Side-chain changes in a minibinder against archaeal ribosomal protein uL15/eL18

The starting design is a 68-residue minibinder that lays two helices against an archaeal large ribosomal subunit protein uL15/eL18 domain-containing protein. All structures described here are computed rather than measured, as is every verdict on whether a mutation strengthens binding, weakens it or leaves it alone.

Target sequence, which may be one domain of the protein: MVKFMKITPERKDIRDAISMLSEMSKGENAKPVAKKLYSLIAVPKRRRVSVNLYKIDKYTKEGDNVIVPGKVLSIGSLSHKVNIAALEFSGSALERISKAGSSTSTIKEMVSKKNVRIII

Starting binder sequence: QNHYSKNMTKAEIKREMNRVFEQIVYLDDILERMLESDYDEDEFDRALRELRRAIRDYEELERLLAAA

Here is the predicted structure of the unmutated complex.
């Protein structure tokens, strides 16, 4: 059975991230980072950002926590260690991030940390 | 679409990679500025298609360089 008979939503982990960010964007303790991430992620898939390693390298320092509200691609390299969260990583990006001694995580894990920054 | 020749030398491949990389950086800057503004969706979609094409070109050149 092809999925055409039902509207095929986003991957569950992406849907969960959107719901979480929506909740974190509301109320008295709303987080500005979550509100910004929601506005960048809750868009049609074709309009989500893709960020190459050269840009992450340019805007980060050793030990930074960064969130890409989209997919991380492999063009360029990392000259220092960073902790990167994104919706998706290309295989070659994961390989280069690992070789640089950097780490990856989910947006859910990263968004609660202090001093996170968004790269687009 | 430009098709890169298997007969390109390593120097030619690297030169073209540098050119395409500069194009990627330029397009990244344009798209980021659009996202910080009240951007026109059609203009954004066109620039994004150009960026994705440039990324594919760069990846093809990387493959050619590895094989050269």
């Amino acid at each position: 059975m092809v999925k055409f008979m039902k509207i095929t939503p986003e991957r569950k982990d992406i849907r969960d991230a959107i719901s979480m960010l929506s909740e974190m964007s509301k109320g008295e303790n709303a987080k500005p980072v979550a509100k910004k991430l929601y506005s960048l992620i809750a868009v049609p898939k074709r309009r989500r950002v893709s960020v190459n390693l050269y840009k992450i390298d340019k805007y980060t320092k050793e030990g930074d926590n960064v969130i890409v509200p989209g997919k991380v691609l492999s063009i360029g390299s990392l000259s220092h260690k960073v902790n990167i969260a994104a919706l998706e990583f290309s295989g070659s990006a994961l390989e280069r991030i690992s070789k640089a001694g950097s780490s990856t995580s989910t947006i859910k894990e990263m968004v609660s940390k202090k001093n996170v920054r968004i790269i687009i | 679409q430009n098709h890169y020749s298997k007969n390109m030398t390593k120097a030619e491949i690297k030169r073209e990679m540098n050119r395409v990389f500069e194009q990627i950086v330029y397009l990244d800057d344009i798209l980021e500025r659009m996202l910080e503004s009240d951007y026109d969706e059609d203009e954004f979609d066109r620039a994004l298609r150009e960026l994705r094409r440039a990324i594919r070109d760069y990846e093809e050149l990387e493959r050619l360089l590895a094989a050269a």

On the binder's first helix, Phe21, Val25 and Asp28 gather around target Tyr54, and Phe21 also reaches target Ile75. Binder Glu32 forms a salt bridge with target Lys55 and joins binder Leu35 against target Ile120. On the second helix, binder Glu41, Phe44, Asp45 and Leu48 meet target Arg47, and binder Arg52 hydrogen-bonds to the backbone of target Arg46. Further along, binder Ile55 rests on target Leu73 and Ile75, binder Tyr58 also touches that isoleucine, and binder Glu62 pairs with target Arg96. Each step is made from, and compared with, the best design so far, called the parent sequence.

Step 1. The mutation p.Ile55Val, in the second helix, is predicted to boost binding. Valine is one carbon smaller but still rests on target Leu73 and Ile75. Elsewhere, binder Ile24 now meets target Ile75, and binder Asp28 packs against target Tyr54. Binder Arg52 moves its hydrogen bond from the backbone of target Arg46 to target Ser50, while binder Asp45 loses its salt bridge to target Arg47. The smaller side chain may let both helices settle more favorably. Val55 is carried forward.

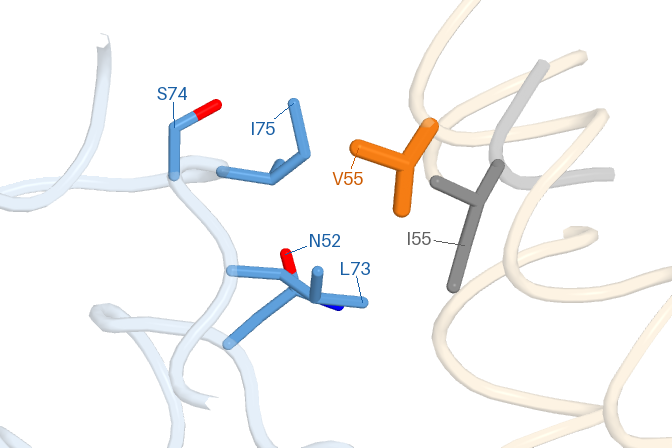
Binder p.Ile55Val beside target Leu73, Ser74 and Ile75, with the old side chain in gray, the new one in orange and target residues in blue. In every panel, a dashed line is a polar contact in that particular model; the text counts only contacts that most of the models share.

Step 2. With p.Leu48Phe, in the second helix, the modelled interaction gets much weaker. Leucine only grazes target Arg46, Arg48 and Ser50, and phenylalanine does the same, so the contacts do not explain the loss. One possibility is that a large, rigid ring is hard to accommodate beside this polar stretch. The parent sequence is kept.

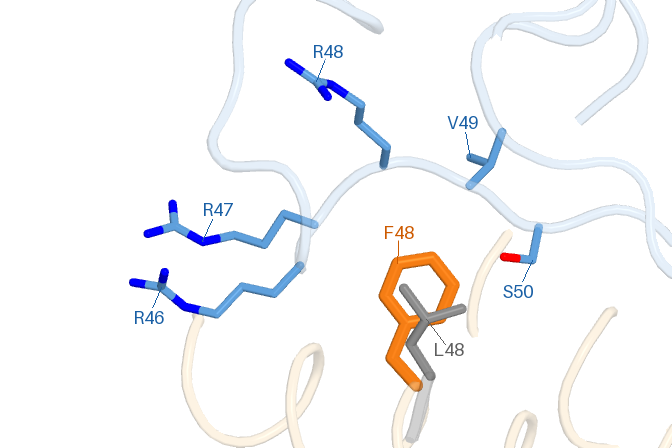
Binder p.Leu48Phe alongside the target segment from Arg46 to Ser50.

Step 3. Introducing p.Phe44Tyr, a turn earlier on that helix, is expected to reduce affinity. Either ring lies against target Arg47, and binder Asp45 even gains a salt bridge to target Arg46. The contacts show no clear cause, although the added hydroxyl may be costly to place without a hydrogen-bond partner. Phe44 stays.

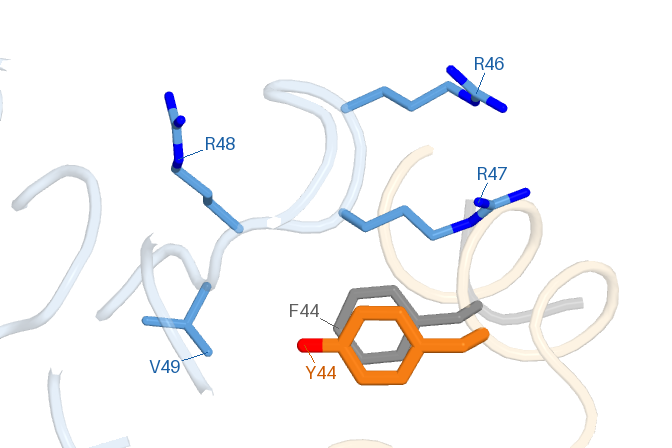
Binder p.Phe44Tyr with target Arg46, Arg47, Arg48 and Val49.

Step 4. The pair p.Ile24Leu/p.Leu48Phe, one in each helix, ranks far lower than the parent sequence. Binder Leu24 touches target Ile75 as isoleucine did, and binder Phe48 makes firmer contact with target Ser50. However, binder Arg52 loses its hydrogen bond to that serine and binder Asp28 its packing against target Tyr54, while binder Asp45 regains its bridge to target Arg47. Given step 2, Phe48 could account for the drop, leaving the effect of Leu24 unknown. Neither is retained.

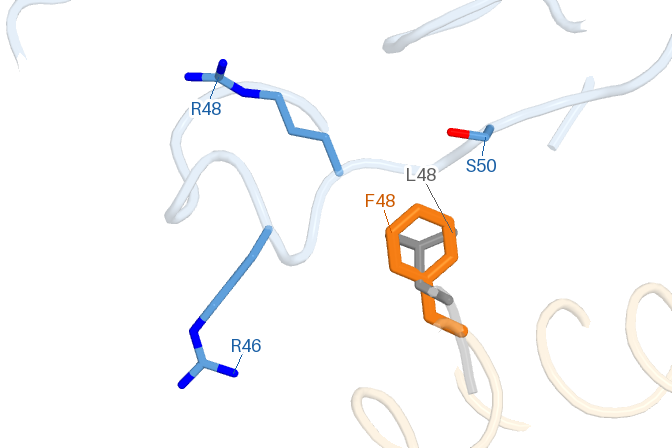
Binder p.Leu48Phe near target Arg46, Arg48 and Ser50.

Step 5. Together, p.Phe21Ser/p.Glu41Asp are predicted to diminish binding sharply. In the first helix, binder Phe21 spans target Tyr54 and Ile75, whereas the small, polar serine makes no lasting contact. In the second, binder Asp41 preserves both the packing and the salt bridge with target Arg47. Losing the aromatic cover is therefore the likelier cause, though the mutations are not tested separately. Both are discarded.

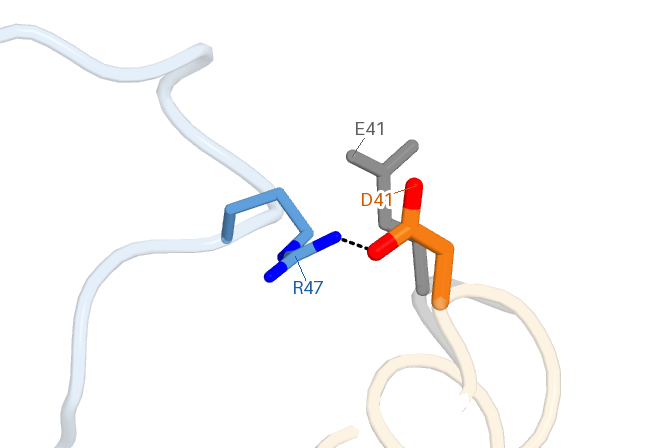
Binder p.Glu41Asp next to target Arg47.

Step 6. The combination p.Glu41Lys/p.Glu62Tyr, at opposite ends of the second helix, is predicted to be very harmful. Binder Lys41 still lies against target Arg47, but puts a like charge where there was a salt bridge. Binder Tyr62 merely brushes target Arg96, with which the glutamate paired. Binder Glu59 takes up that pairing and touches target Ile75, apparently without making up for the removal of two acids facing arginines. The parent sequence stands.

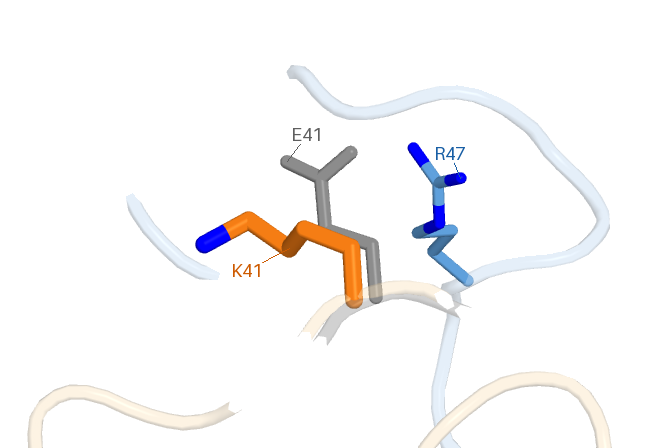
Binder p.Glu41Lys next to target Arg47.

Step 7. A variant carrying p.Ile24Val/p.Glu62His ranks lower. The shorter binder Val24 leaves target Ile75 and only skims target Asn52 and Tyr54. Binder His62, probably mostly uncharged, loses the salt bridge to target Arg96. Binder Glu59 again engages target Ile75 and Arg96, and binder Asp45 pairs with target Arg46. The lost hydrophobic contact, the lost charge pair or both may be responsible, and neither mutation is kept.

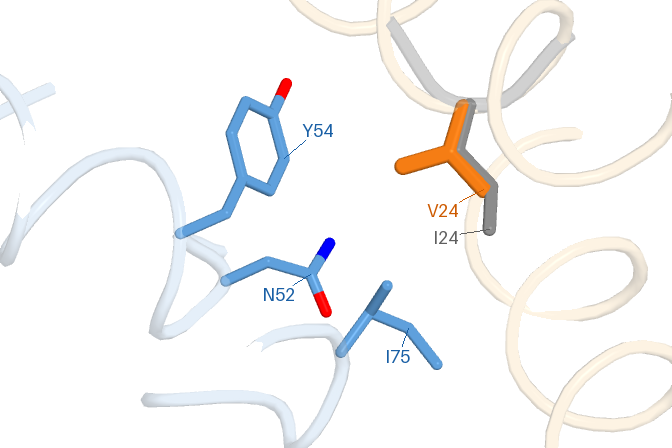
Binder p.Ile24Val with target Asn52, Tyr54 and Ile75.

Step 8. After p.Asp28Phe/p.Glu62Gly, the modelled interaction gets far weaker. In the parent sequence, binder Asp28 hydrogen-bonds to and packs against target Tyr54, and binder Glu62 pairs with target Arg96. The variant cannot be placed reliably on the target, so its contacts are unknown. Phenylalanine cannot make the aspartate's hydrogen bond, and glycine removes a charge and tends to destabilize helices, so either might contribute. Both are dropped.

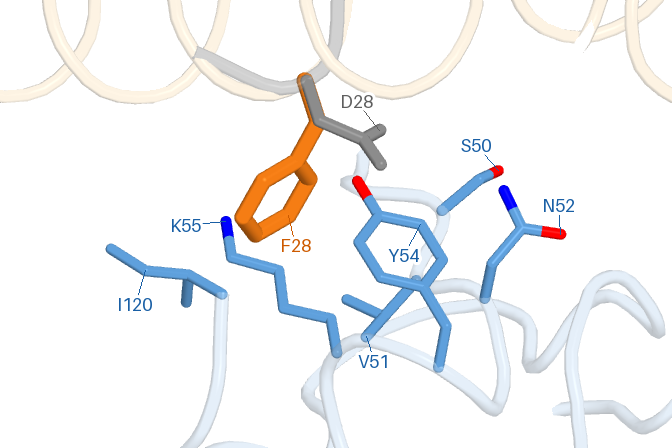
Binder p.Asp28Phe, laid onto the earlier design's pose, among target Asn52, Tyr54, Lys55 and Ile120.

Step 9. In the first helix, p.Glu32Asn is predicted to be harmless, ranking about level with the parent sequence. The salt bridge to target Lys55 gives way to hydrogen bonds with that lysine and the backbone of target Ile120, while binder Asp28 loses its packing against target Tyr54. These changes seem to cancel, suggesting that a neutral polar group can serve here. With no predicted gain, Glu32 remains.

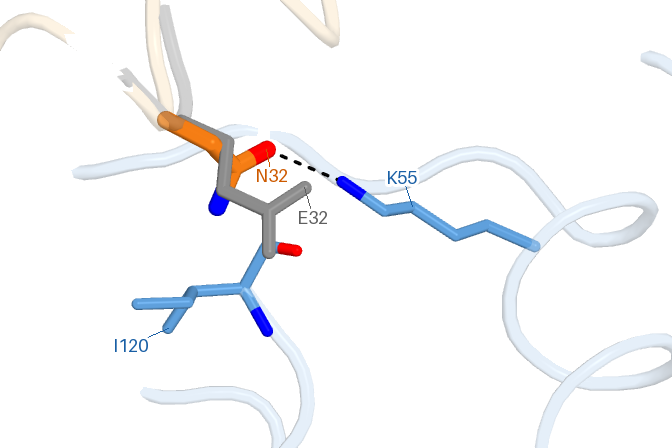
Binder p.Glu32Asn beside target Lys55 and Ile120.

Step 10. The mutation p.Val55Leu is predicted to diminish binding. Leucine keeps contact with target Leu73 but loses target Ile75. The surrounding changes of step 1 also reverse: binder Ile24 and Asp28 lose their added packing, and binder Asp45 and Arg52 return to their original partners. Since isoleucine and leucine share this arrangement, valine's smaller size is plausibly what suits the site. Val55 is retained.

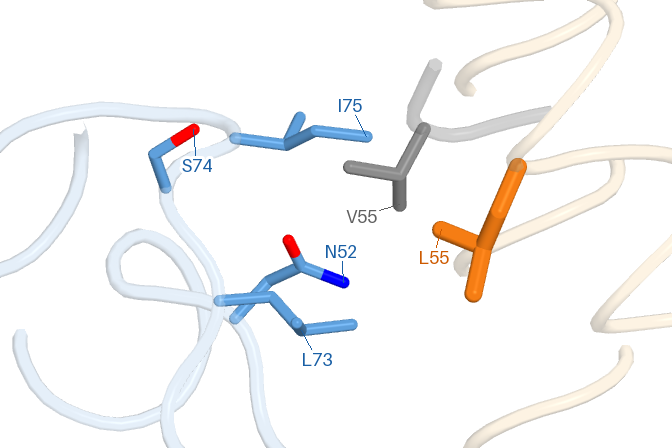
Binder p.Val55Leu with target Asn52, Leu73, Ser74 and Ile75.

Step 11. Combining p.Asp28Glu/p.Glu62Tyr is expected to reduce affinity. Binder Glu28 keeps the aspartate's contacts with target Tyr54, adds hydrogen bonds to the side chain and backbone of target Asn52, and leans on target Lys55. Binder Tyr62 lies against target Arg96 but cannot form a salt bridge. That loss may outweigh any benefit of the richer contacts in the first helix. The parent sequence is unchanged.

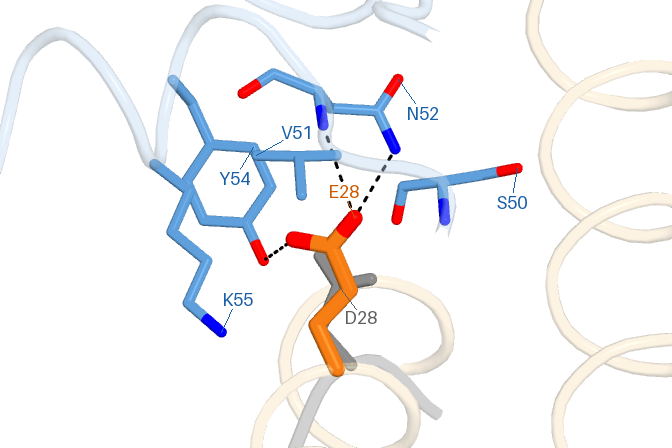
Binder p.Asp28Glu beside target Asn52, Tyr54 and Lys55.

Step 12. With p.Asp28Glu/p.Arg52Ala, the modelled interaction gets stronger. Binder Glu28, a methylene longer than aspartate, again hydrogen-bonds to target Tyr54 and to the side chain and backbone of target Asn52, and it packs against both residues. Binder Ala52 gives up the arginine's hydrogen bond to target Ser50 and has no persistent partner. The glutamate's reach is a plausible explanation, but removing a positive charge near the target's arginine-rich loop could also help. Both mutations enter the parent sequence.

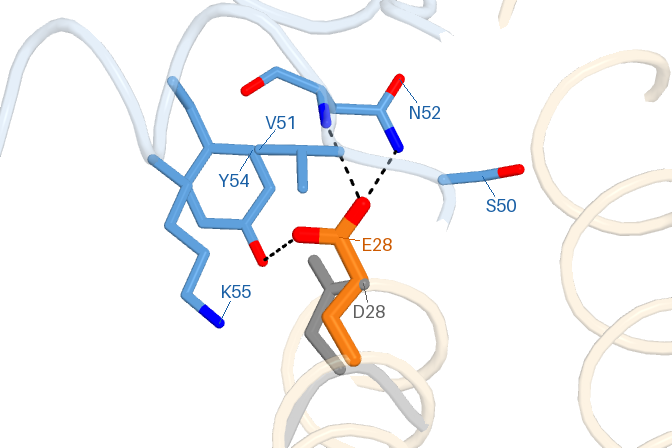
Binder p.Asp28Glu with target Ser50, Val51, Asn52, Tyr54 and Lys55.

Step 13. Applied to this new parent sequence, p.Leu48Phe is predicted to be strongly harmful. Like leucine, the ring makes only glancing contact with target Arg46, Arg48 and Ser50, and binder Asp45 gains a bridge to target Arg46. The contacts again leave the penalty unexplained, but it evidently does not depend on the neighboring binder Arg52, now absent. Leu48 stays.

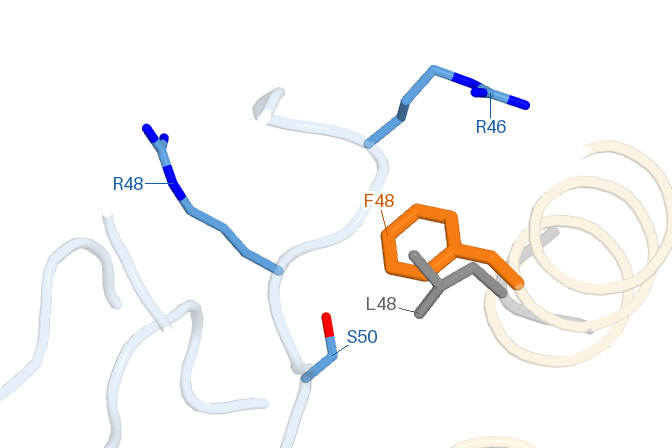
Binder p.Leu48Phe facing target Arg46, Arg48 and Ser50.

Step 14. The double mutation p.Phe44Gln/p.Leu48Phe ranks far lower. Binder Gln44 scarcely reaches target Arg47, against which the original ring lay, while binder Phe48 now packs against target Arg47, Arg48 and Val49. Moving the aromatic group one turn along the helix thus appears to be a poor exchange, although the loss cannot be divided between the mutations. Neither is adopted.

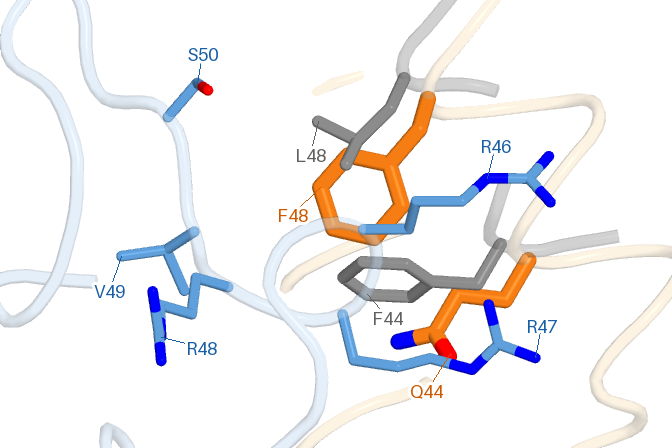
Binder p.Phe44Gln/p.Leu48Phe along the target segment from Arg46 to Ser50.

Step 15. The pair p.Leu35Ile/p.Glu41Phe, flanking the turn between the helices, is expected to enhance affinity. In the parent sequence, binder Leu35 touches target Val49, and isoleucine reaches target Ile120 as well. Binder Phe41 forfeits the glutamate's salt bridges to target Arg46 and Arg47 but still lies against the latter. Aromatic rings can interact favorably with arginine, so this contact, the added hydrophobic packing or both may explain the gain. Both mutations are carried forward.

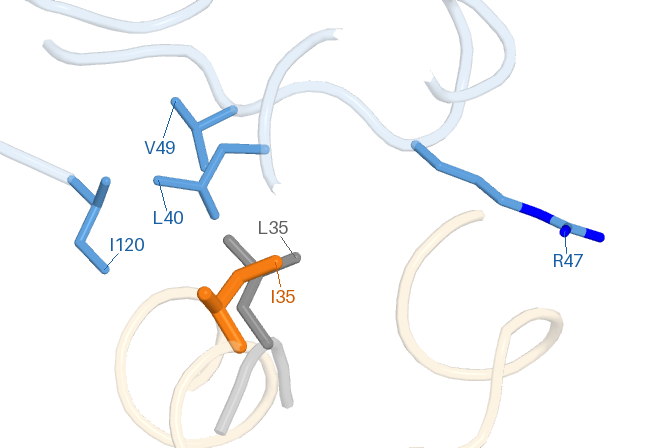
Binder p.Leu35Ile among target Leu40, Arg47, Val49 and Ile120.

Step 16. In the background containing Ile35 and Phe41, p.Leu48Phe is predicted to diminish binding. Old and new side chains alike only brush target Arg46, Arg48 and Ser50. The penalty is milder than in steps 2 and 13, and the contacts still offer no reason for it. Leu48 is kept.

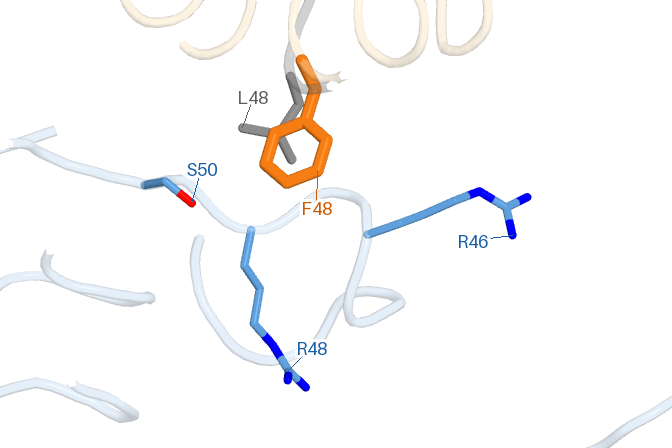
Binder p.Leu48Phe beside target Arg46, Arg48 and Ser50.

The best design overall is the product of step 15: QNHYSKNMTKAEIKREMNRVFEQIVYLEDILERMIESDYDFDEFDRALRELARAVRDYEELERLLAAA

It carries p.Asp28Glu/p.Leu35Ile/p.Glu41Phe/p.Arg52Ala/p.Ile55Val, ranks far higher than the starting design, and has a confidently predicted interface.

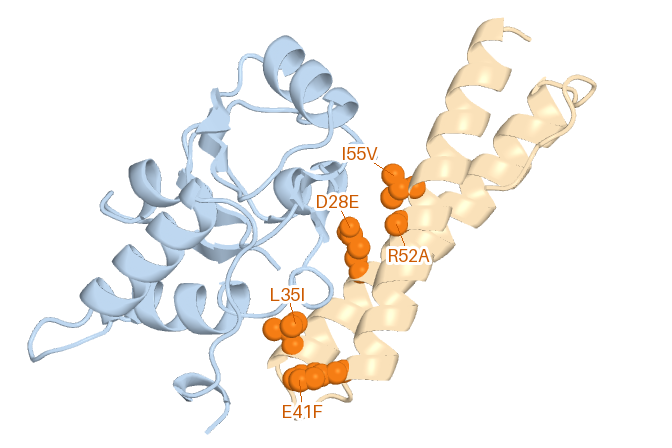
The whole final complex, with the target in pale blue, the binder in pale orange and the side chains that differ from the start as orange spheres.

Against this target, the predictions favor hydrophobic cover over target Tyr54 and Ile75, supplied by binder Phe21, Ile24, Val25, Val55 and Tyr58. At binder position 55, valine is preferred to both isoleucine and leucine. Polar contacts border this patch. Binder Glu28 reaches target Asn52 and Tyr54, and either glutamate or asparagine at binder position 32 engages target Lys55. Binder Glu59 hydrogen-bonds to target Ser74, and binder Glu62 pairs with target Arg96. An acid at position 62 appears worth keeping, since every variant lacking it ranks lower, although each also carries a second mutation.

At the other end of the interface, the favored design sets binder Phe41 and Phe44 against target Arg47 and binder Ile35 against target Val49 and Ile120, with a small alanine at binder position 52. The support for binder Ile35 with Phe41, and for Glu28 with Ala52, applies to them as pairs. The predictions argue most consistently against phenylalanine in place of binder Leu48, and also against tyrosine at binder position 44. On the less direct evidence of paired mutations, they disfavor a small polar residue at binder position 21, a bulky ring at 28, a positive charge at 41 and glutamine at 44.